Substitutions in a minibinder against the monooxygenase HmoA

The starting design was a 90-residue minibinder, modelled against helices, strands and loops of the heme-degrading monooxygenase HmoA from Streptosporangiales.

Target sequence: MSVRMMLFSFVDPEREQEFEAAFSKVRERVATMPGHIRDELLRLEGVSGSYVLISEWEKREQFTEWLESPAHDSMTAEMRPYFVRPSEMRFYSLRVPSSRG

Starting binder sequence: SNGIRFTKKEMKEIAREIVKAVKNGEMSEEEMREVLDYLTKRQYRVLRKQLEKIIEEVKDPKEKEIAEKMLNFAMMVVFLNGLPKGDEEQ

Folding the sequences together gives this model.
């Protein structure tokens, strides 16, 4: 089963557009990794700076391998300065997939 | 910067010892998080593997819960800050 890593995050509310642009660049790089399926970035409606980053992988081990590789540091460096406090990371297994794919 | 130093003996069961210390109230969750902020690369990798094994194999639900919190926090630190550099030659 695929897994979704969800990162509940807090970003400098005055730099949201910069963060979102950096995420888009990081996403393009991460898309080349074995087992990576998709990344999405959600902002909590009505609350500046509050985001959920969702990263979907075929297997949790592939996320862990990427996280621990030298490539992770360089791929994510552009978006890392925008986080203003520790995030909360959680993993969810996909149990009921979408019929639209 | 240098990470927290552990002997080889201490590293053999470091994840289990921290989980038990947190469960028993001998170490707070805040103290646990401080340990996780200062791991070297090798310590992080050893700890991650030990935590995964605890989550899979240990039957005590409180120990599983603590191990999951610990693992997820350690991985979040790496995601936000990059892999720890304490064991590198530079």
């Amino acid at each position: 089963m695929s897994v979704r890593m969800m990162l509940f995050s807090f970003v400098d509310p005055e730099r949201e557009q910069e963060f979102e642009a950096a995420f888009s660049k990081v996403r393009e790089r991460v898309a080349t990794m074995p087992g990576h399926i998709r990344d999405e970035l959600l902002r909590l409606e009505g609350v500046s700076g509050s985001y959920v980053l969702i990263s979907e992988w075929e297997k949790r081990e592939q996320f862990t391998e990427w996280l621990e590789s030298p490539a992770h540091d360089s791929m994510t460096a552009e978006m890392r300065p925008y986080f203003v406090r520790p995030s909360e990371m959680r993993f969810y297994s996909l149990r009921v997939p979408s019929s639209r794919g | 910067s240098n990470g927290i130093r552990f002997t080889k003996k201490e590293m053999k069961e470091i994840a289990r010892e921290i989980v038990k210390a947190v469960k028993n109230g001998e170490m707070s969750e805040e103290e646990m998080r401080e340990v996780l902020d200062y791991l070297t690369k090798r310590q992080y990798r050893v700890l991650r593997k030990q935590l995964e094994k605890i989550i899979e194999e240990v039957k005590d639900p409180k120990e599983k819960e603590i191990a999951e919190k610990m693992l997820n926090f350690a991985m979040m630190v790496v995601f936000l800050n990059g892999l720890p550099k304490g064991d590198e030659e530079q």

Every structure and effect described here came from computational prediction, and none was confirmed by experiment.

Binder helix 4 supplied a largely hydrophobic face. Its M75, M76, V78, F79 and L80 covered a target surface that included L7, F63, W66, L67, F83, M89 and F91, while its N72 hydrogen-bonded to the backbone of target M89. From helix 3, binder Y44, R45 and R48 converged on target E68, which binder L83 also reached from a loop.

1. Under M75->Q, the predicted interface became stronger. The methionine, in helix 4, had rested against target F63, L67 and F91. Glutamine kept the L67 contact and exchanged the aromatic neighbours for hydrogen bonds to target R60 and T64, suggesting that an amide suited this polar border of the hydrophobic surface. Binder L71 also met target R60, while binder R48 lost its packing against target E68. This variant became the working design.

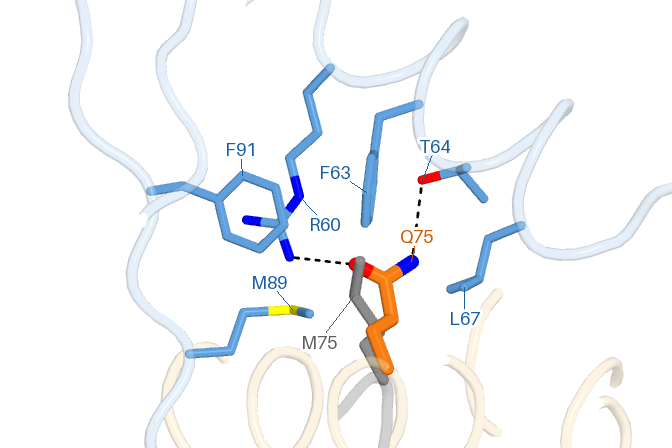
M75->Q near target R60, F63, T64, L67 and F91, with the old side chain in gray, the new one in orange and target residues in blue. These views use one predicted model apiece and draw its polar contacts as dashes; only those that persist from model to model count as bonds in the text.

2. K9->E, compared with the working design, was predicted to preserve affinity. Neither lysine nor glutamate at this helix 1 position made a lasting contact with the target, which probably explains why the charge reversal mattered little. A salt bridge appeared between binder R45 and target E68 without evident benefit, and K9 was retained.

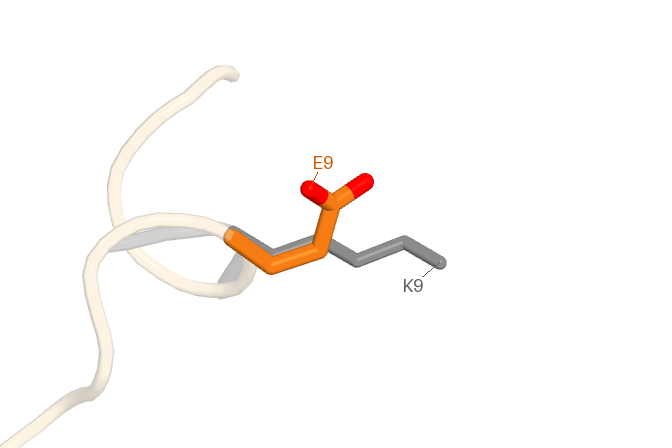
K9->E, with no target residue near enough to be drawn.

3. Benchmarked against the working design, the T40->V variant ranked higher for predicted binding. Valine replaced a hydroxyl with a methyl group in helix 2, but neither residue steadily touched the target. Elsewhere, binder R45 gained a salt bridge to target E68, binder M76 reached target E88, and binder F79 lost contact with target F63. These shifts did not clearly explain the gain, since the same bridge had accompanied no improvement in variant 2. V40 was carried forward with Q75.

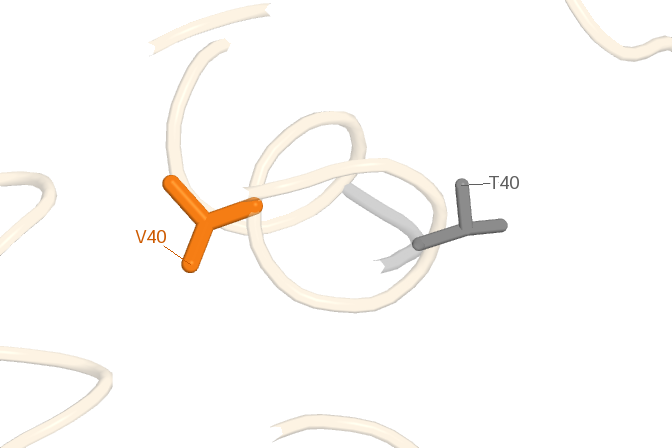
T40->V, with the old binder superimposed on the new pose and no target residue near enough to be drawn.

4. With L83->Y, the binder was expected to bind about as before. Tyrosine kept the leucine's contact with target E68 and made a backbone hydrogen bond to target D73, while binder M76 gained contact with target L7. The aromatic ring apparently offered no advantage in this loop, and leucine was kept.

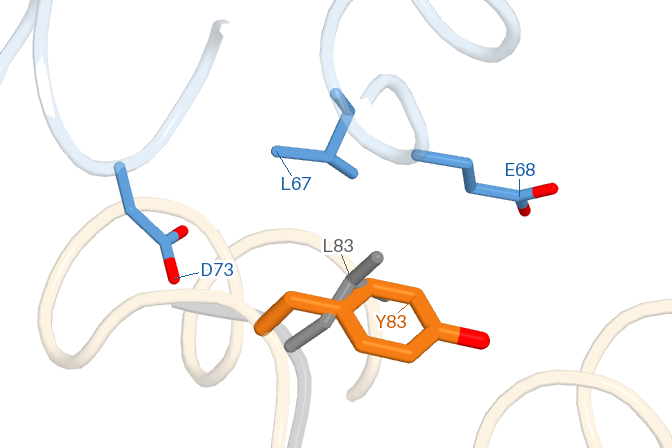
L83->Y beside target L67, E68 and D73.

5. In the F79->K variant, the binder's modelled hold on the target was far weaker. The phenylalanine, in helix 4, had nestled among target M5, L7, W66, L67 and M89, with a backbone hydrogen bond to target H72. Lysine retained only M5, L7 and L67, and binder M76 lost target E88. Removing a broad ring and placing a charge in nonpolar surroundings probably both contributed. F79 was retained.

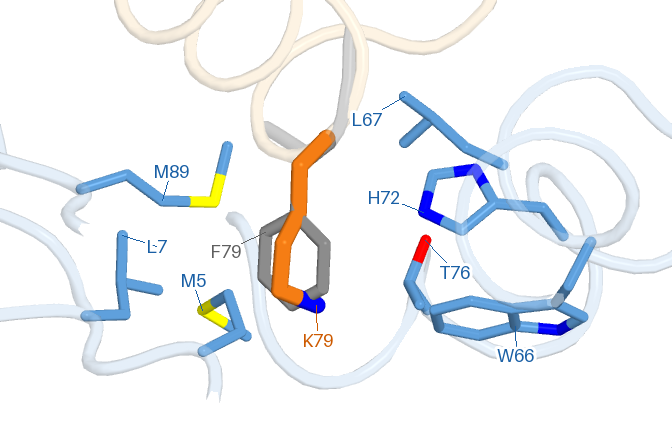
F79->K among target M5, L7, W66, L67, H72 and M89.

6. As for L83->R, predicted binding was essentially unaffected. Where leucine had touched only target E68, arginine also lay along S69, P70 and D73, hydrogen-bonded to the S69 backbone, and formed a salt bridge and a backbone hydrogen bond with D73. The cost of desolvating and ordering a long, charged side chain may have offset these additions. The substitution was not adopted.

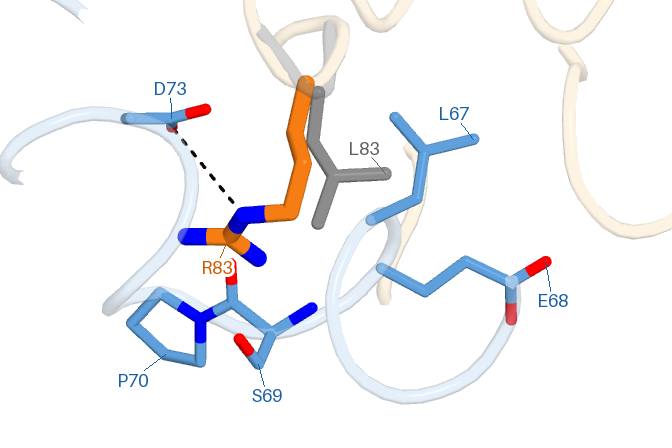
L83->R beside target E68, S69, P70 and D73.

7. Under V78->F, the computed interface became weaker. The helix 4 valine had sat against target L67, and phenylalanine extended to target E68 as well. However, E68 lost both its salt bridge with binder R45 and its contact with binder L83, suggesting that the larger side chain crowded its neighbours. Valine stayed.

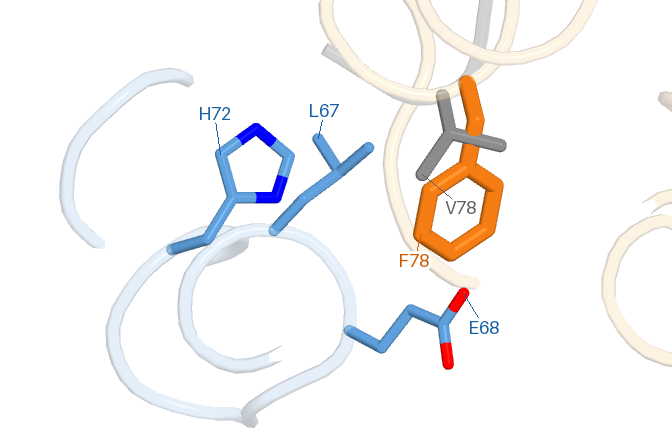
V78->F near target L67, E68 and H72.

8. L83->I was predicted to preserve the affinity of the working design. Isoleucine leaned on target E68 as its isomer had, so the position of the branch seemed unimportant. The salt bridge from binder R45 to that glutamate disappeared without apparent cost. The working design kept L83.

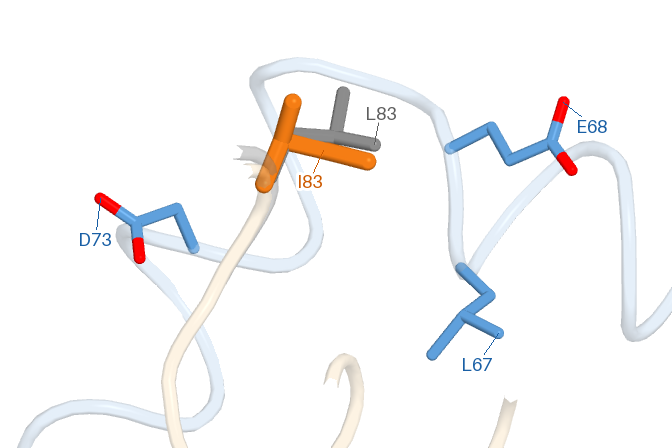
L83->I beside target L67, E68 and D73.

9. Set against the working design, the R48->N variant ranked far lower for predicted binding. From helix 3, arginine had lain across target T64 and paired its charge with target E68. The shorter, neutral asparagine scarcely reached either, and binder Y44 also lost its hydrogen bond to that glutamate. The arginine thus appeared to support the surrounding polar network as well as its own contacts, and it was retained.

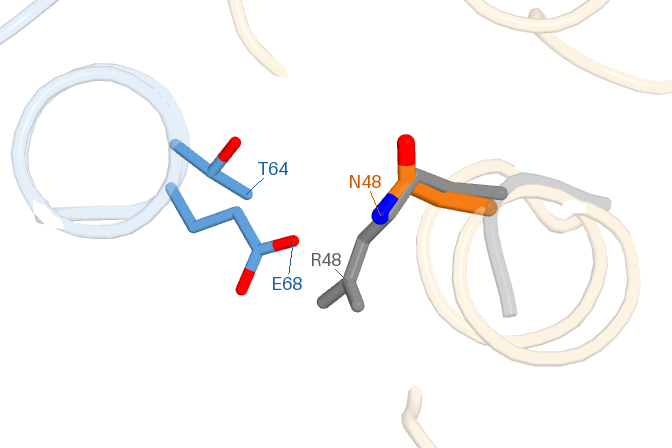
R48->N near target T64 and E68.

10. With N72->H, the binder was expected to bind less readily. In the working design, this helix 4 asparagine touched target F91 and hydrogen-bonded to target R60. Histidine preserved the F91 contact but lost the hydrogen bond, perhaps because its ring could not place an acceptor where the amide oxygen had been. N72 was kept.

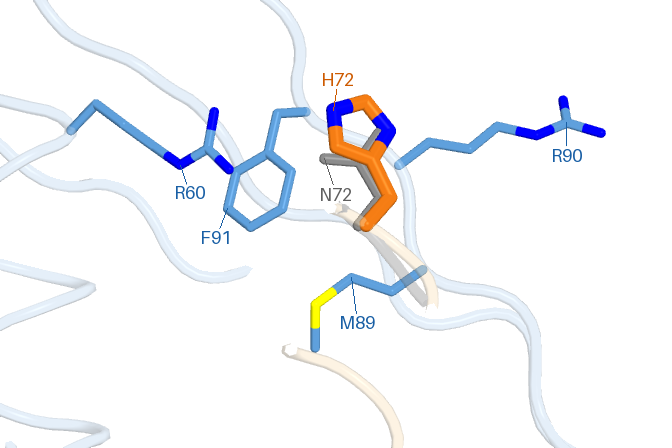
N72->H near target R60, M89, R90 and F91.

11. In the Q75->F variant, the predicted hold on the target was weaker. Phenylalanine kept target L67 and added M89 and F91, while binder F79 regained target F63, but the hydrogen bonds to target R60 and T64 were lost. Together with variant 1, this suggested that polar pairing was worth more here than additional hydrophobic contact. Glutamine remained.

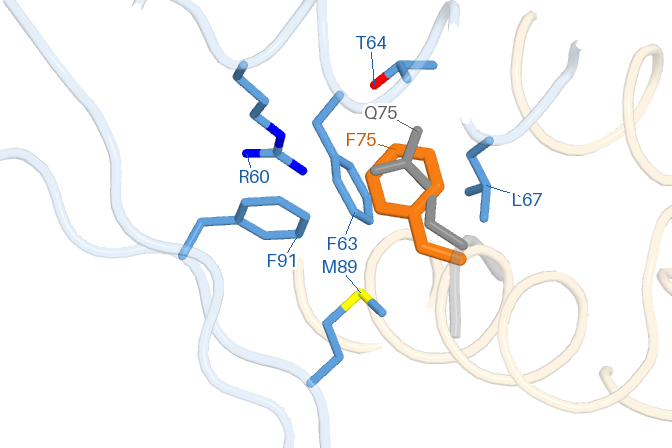
Q75->F among target R60, T64, L67, M89 and F91.

12. In the case of R45->N, predicted binding suffered. This helix 3 arginine had engaged target E68 through both a hydrogen bond to its backbone and a salt bridge to its side chain. Asparagine only grazed the glutamate, presumably lacking the reach to replace those interactions, and was not adopted.

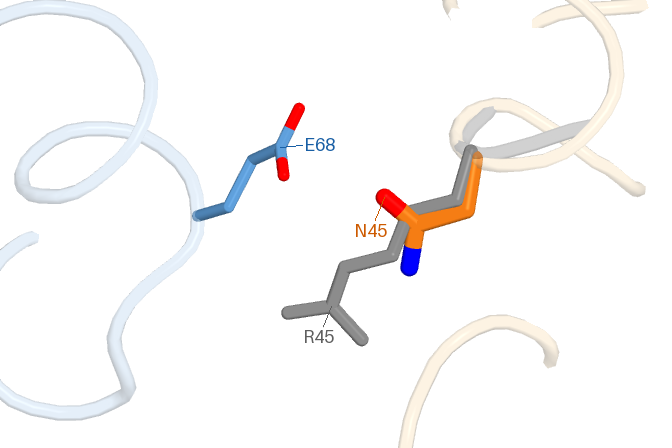
R45->N beside target E68.

13. Under R45->W, the modelled interface also became weaker. Tryptophan was large enough to rest against target E68 but reproduced neither of the arginine's polar interactions, and binder M76 lost contact with target E88. Bulk alone therefore seemed insufficient. Because variant 8 had tolerated loss of the salt bridge, the hydrogen bond to the target backbone may have mattered more. R45 was retained.

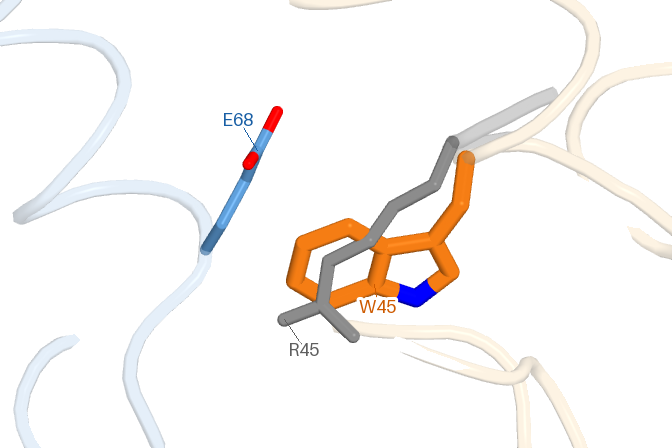
R45->W beside target E68.

14. M76->L, compared with the working design, was predicted to leave affinity about the same. The helix 4 methionine had spanned target S87, E88 and M89, whereas leucine touched S87 and M89. A similarly sized hydrophobic residue apparently sufficed without the E88 contact, but it brought no gain and M76 was kept.

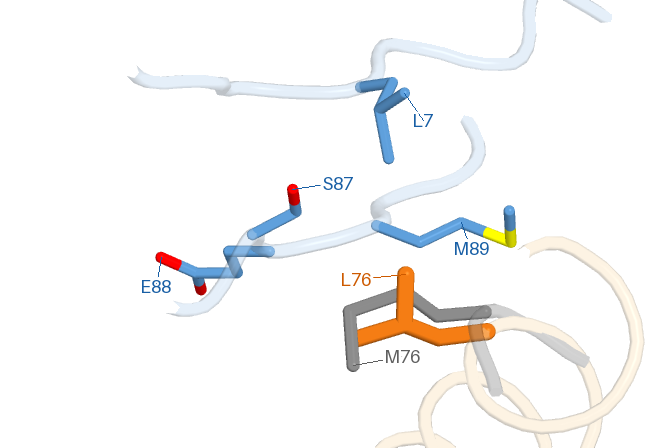
M76->L near target L7, S87, E88 and M89.

15. Benchmarked against the working design, the V78->K variant ranked lower for computed binding. Lysine kept the valine's contact with target L67 and added hydrogen bonds to the L67 backbone and target H72, plus a salt bridge to target D73. As in variant 7, however, binder L83 lost contact with target E68. Both results were consistent with a site that preferred a compact side chain, and V78 stayed.

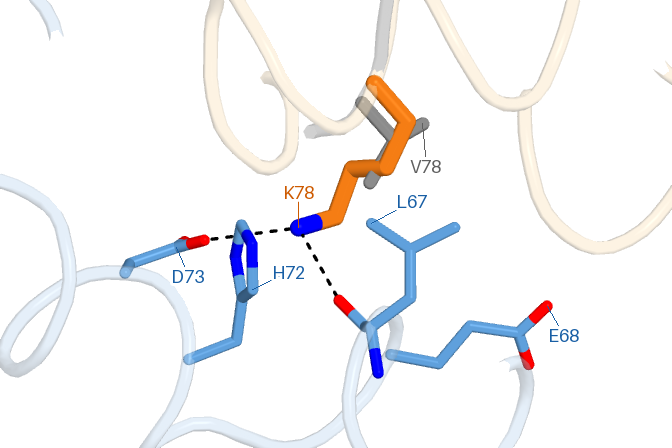
V78->K near target L67, E68, H72 and D73.

16. With N81->M, the binder was expected to bind much as before. Both asparagine and methionine at this helix 4 position only brushed target R80, so the change in polarity probably had little to act upon. The substitution was not carried forward.

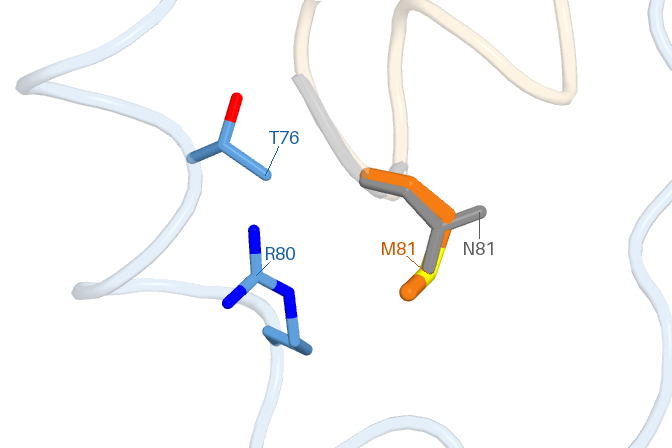
N81->M near target T76 and R80.

17. In the L80->F variant, the binder's predicted hold on the target was stronger. The helix 4 leucine had touched target F83 and made a backbone hydrogen bond to target R80. Phenylalanine lost that bond but contacted target L7 and S87 as well as F83, while binder M76 lost target E88. The broader ring plausibly filled this largely nonpolar site more completely, and F80 joined the working design.

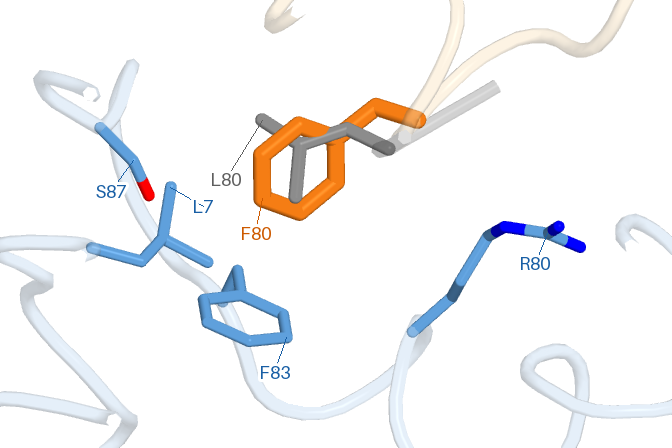
L80->F among target L7, R80, F83 and S87.

The best design overall was T40->V + M75->Q + L80->F. It ranked far above the starting design for predicted binding, and its interface was modelled with confidence.

Final binder sequence: SNGIRFTKKEMKEIAREIVKAVKNGEMSEEEMREVLDYLVKRQYRVLRKQLEKIIEEVKDPKEKEIAEKMLNFAQMVVFFNGLPKGDEEQ

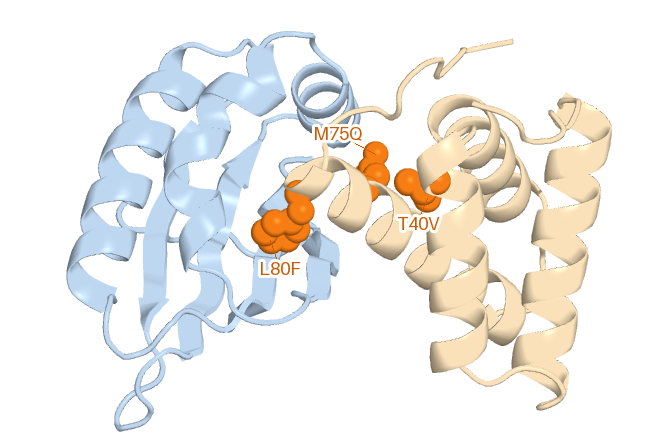
The final complex, with the target in pale blue, the binder in pale orange and the side chains of binder V40, Q75 and F80 as orange spheres.

The predictions favored a hydrophobic centre on binder helix 4. Aromatic F79 lay against target L7, W66, L67, M79 and M89, and aromatic F80 against target L7, F83 and S87. Beside them, binder position 78 did best with compact valine, and position 76 accepted methionine or leucine. Valine was also preferred to threonine at binder position 40, for reasons the contacts did not reveal.

Around this centre, the predictions favored well-placed polar groups. Amides suited binder positions 72 and 75, both bonding to target R60 and the latter also to target T64. Target R60 was further engaged by binder L71 and a salt bridge from the binder's own E68, neither of which was varied. Target E68 was best served by long, positively charged arginines at binder positions 45 and 48, alongside Y44.

The substitutions most to be avoided in the binder were lysine at 79 and asparagine at 48, followed by larger residues at 78 and those that removed hydrogen bonds at 45, 72 or 75. Changes at 9, 81 and 83 made little difference, and additional contacts alone did not ensure stronger predicted binding.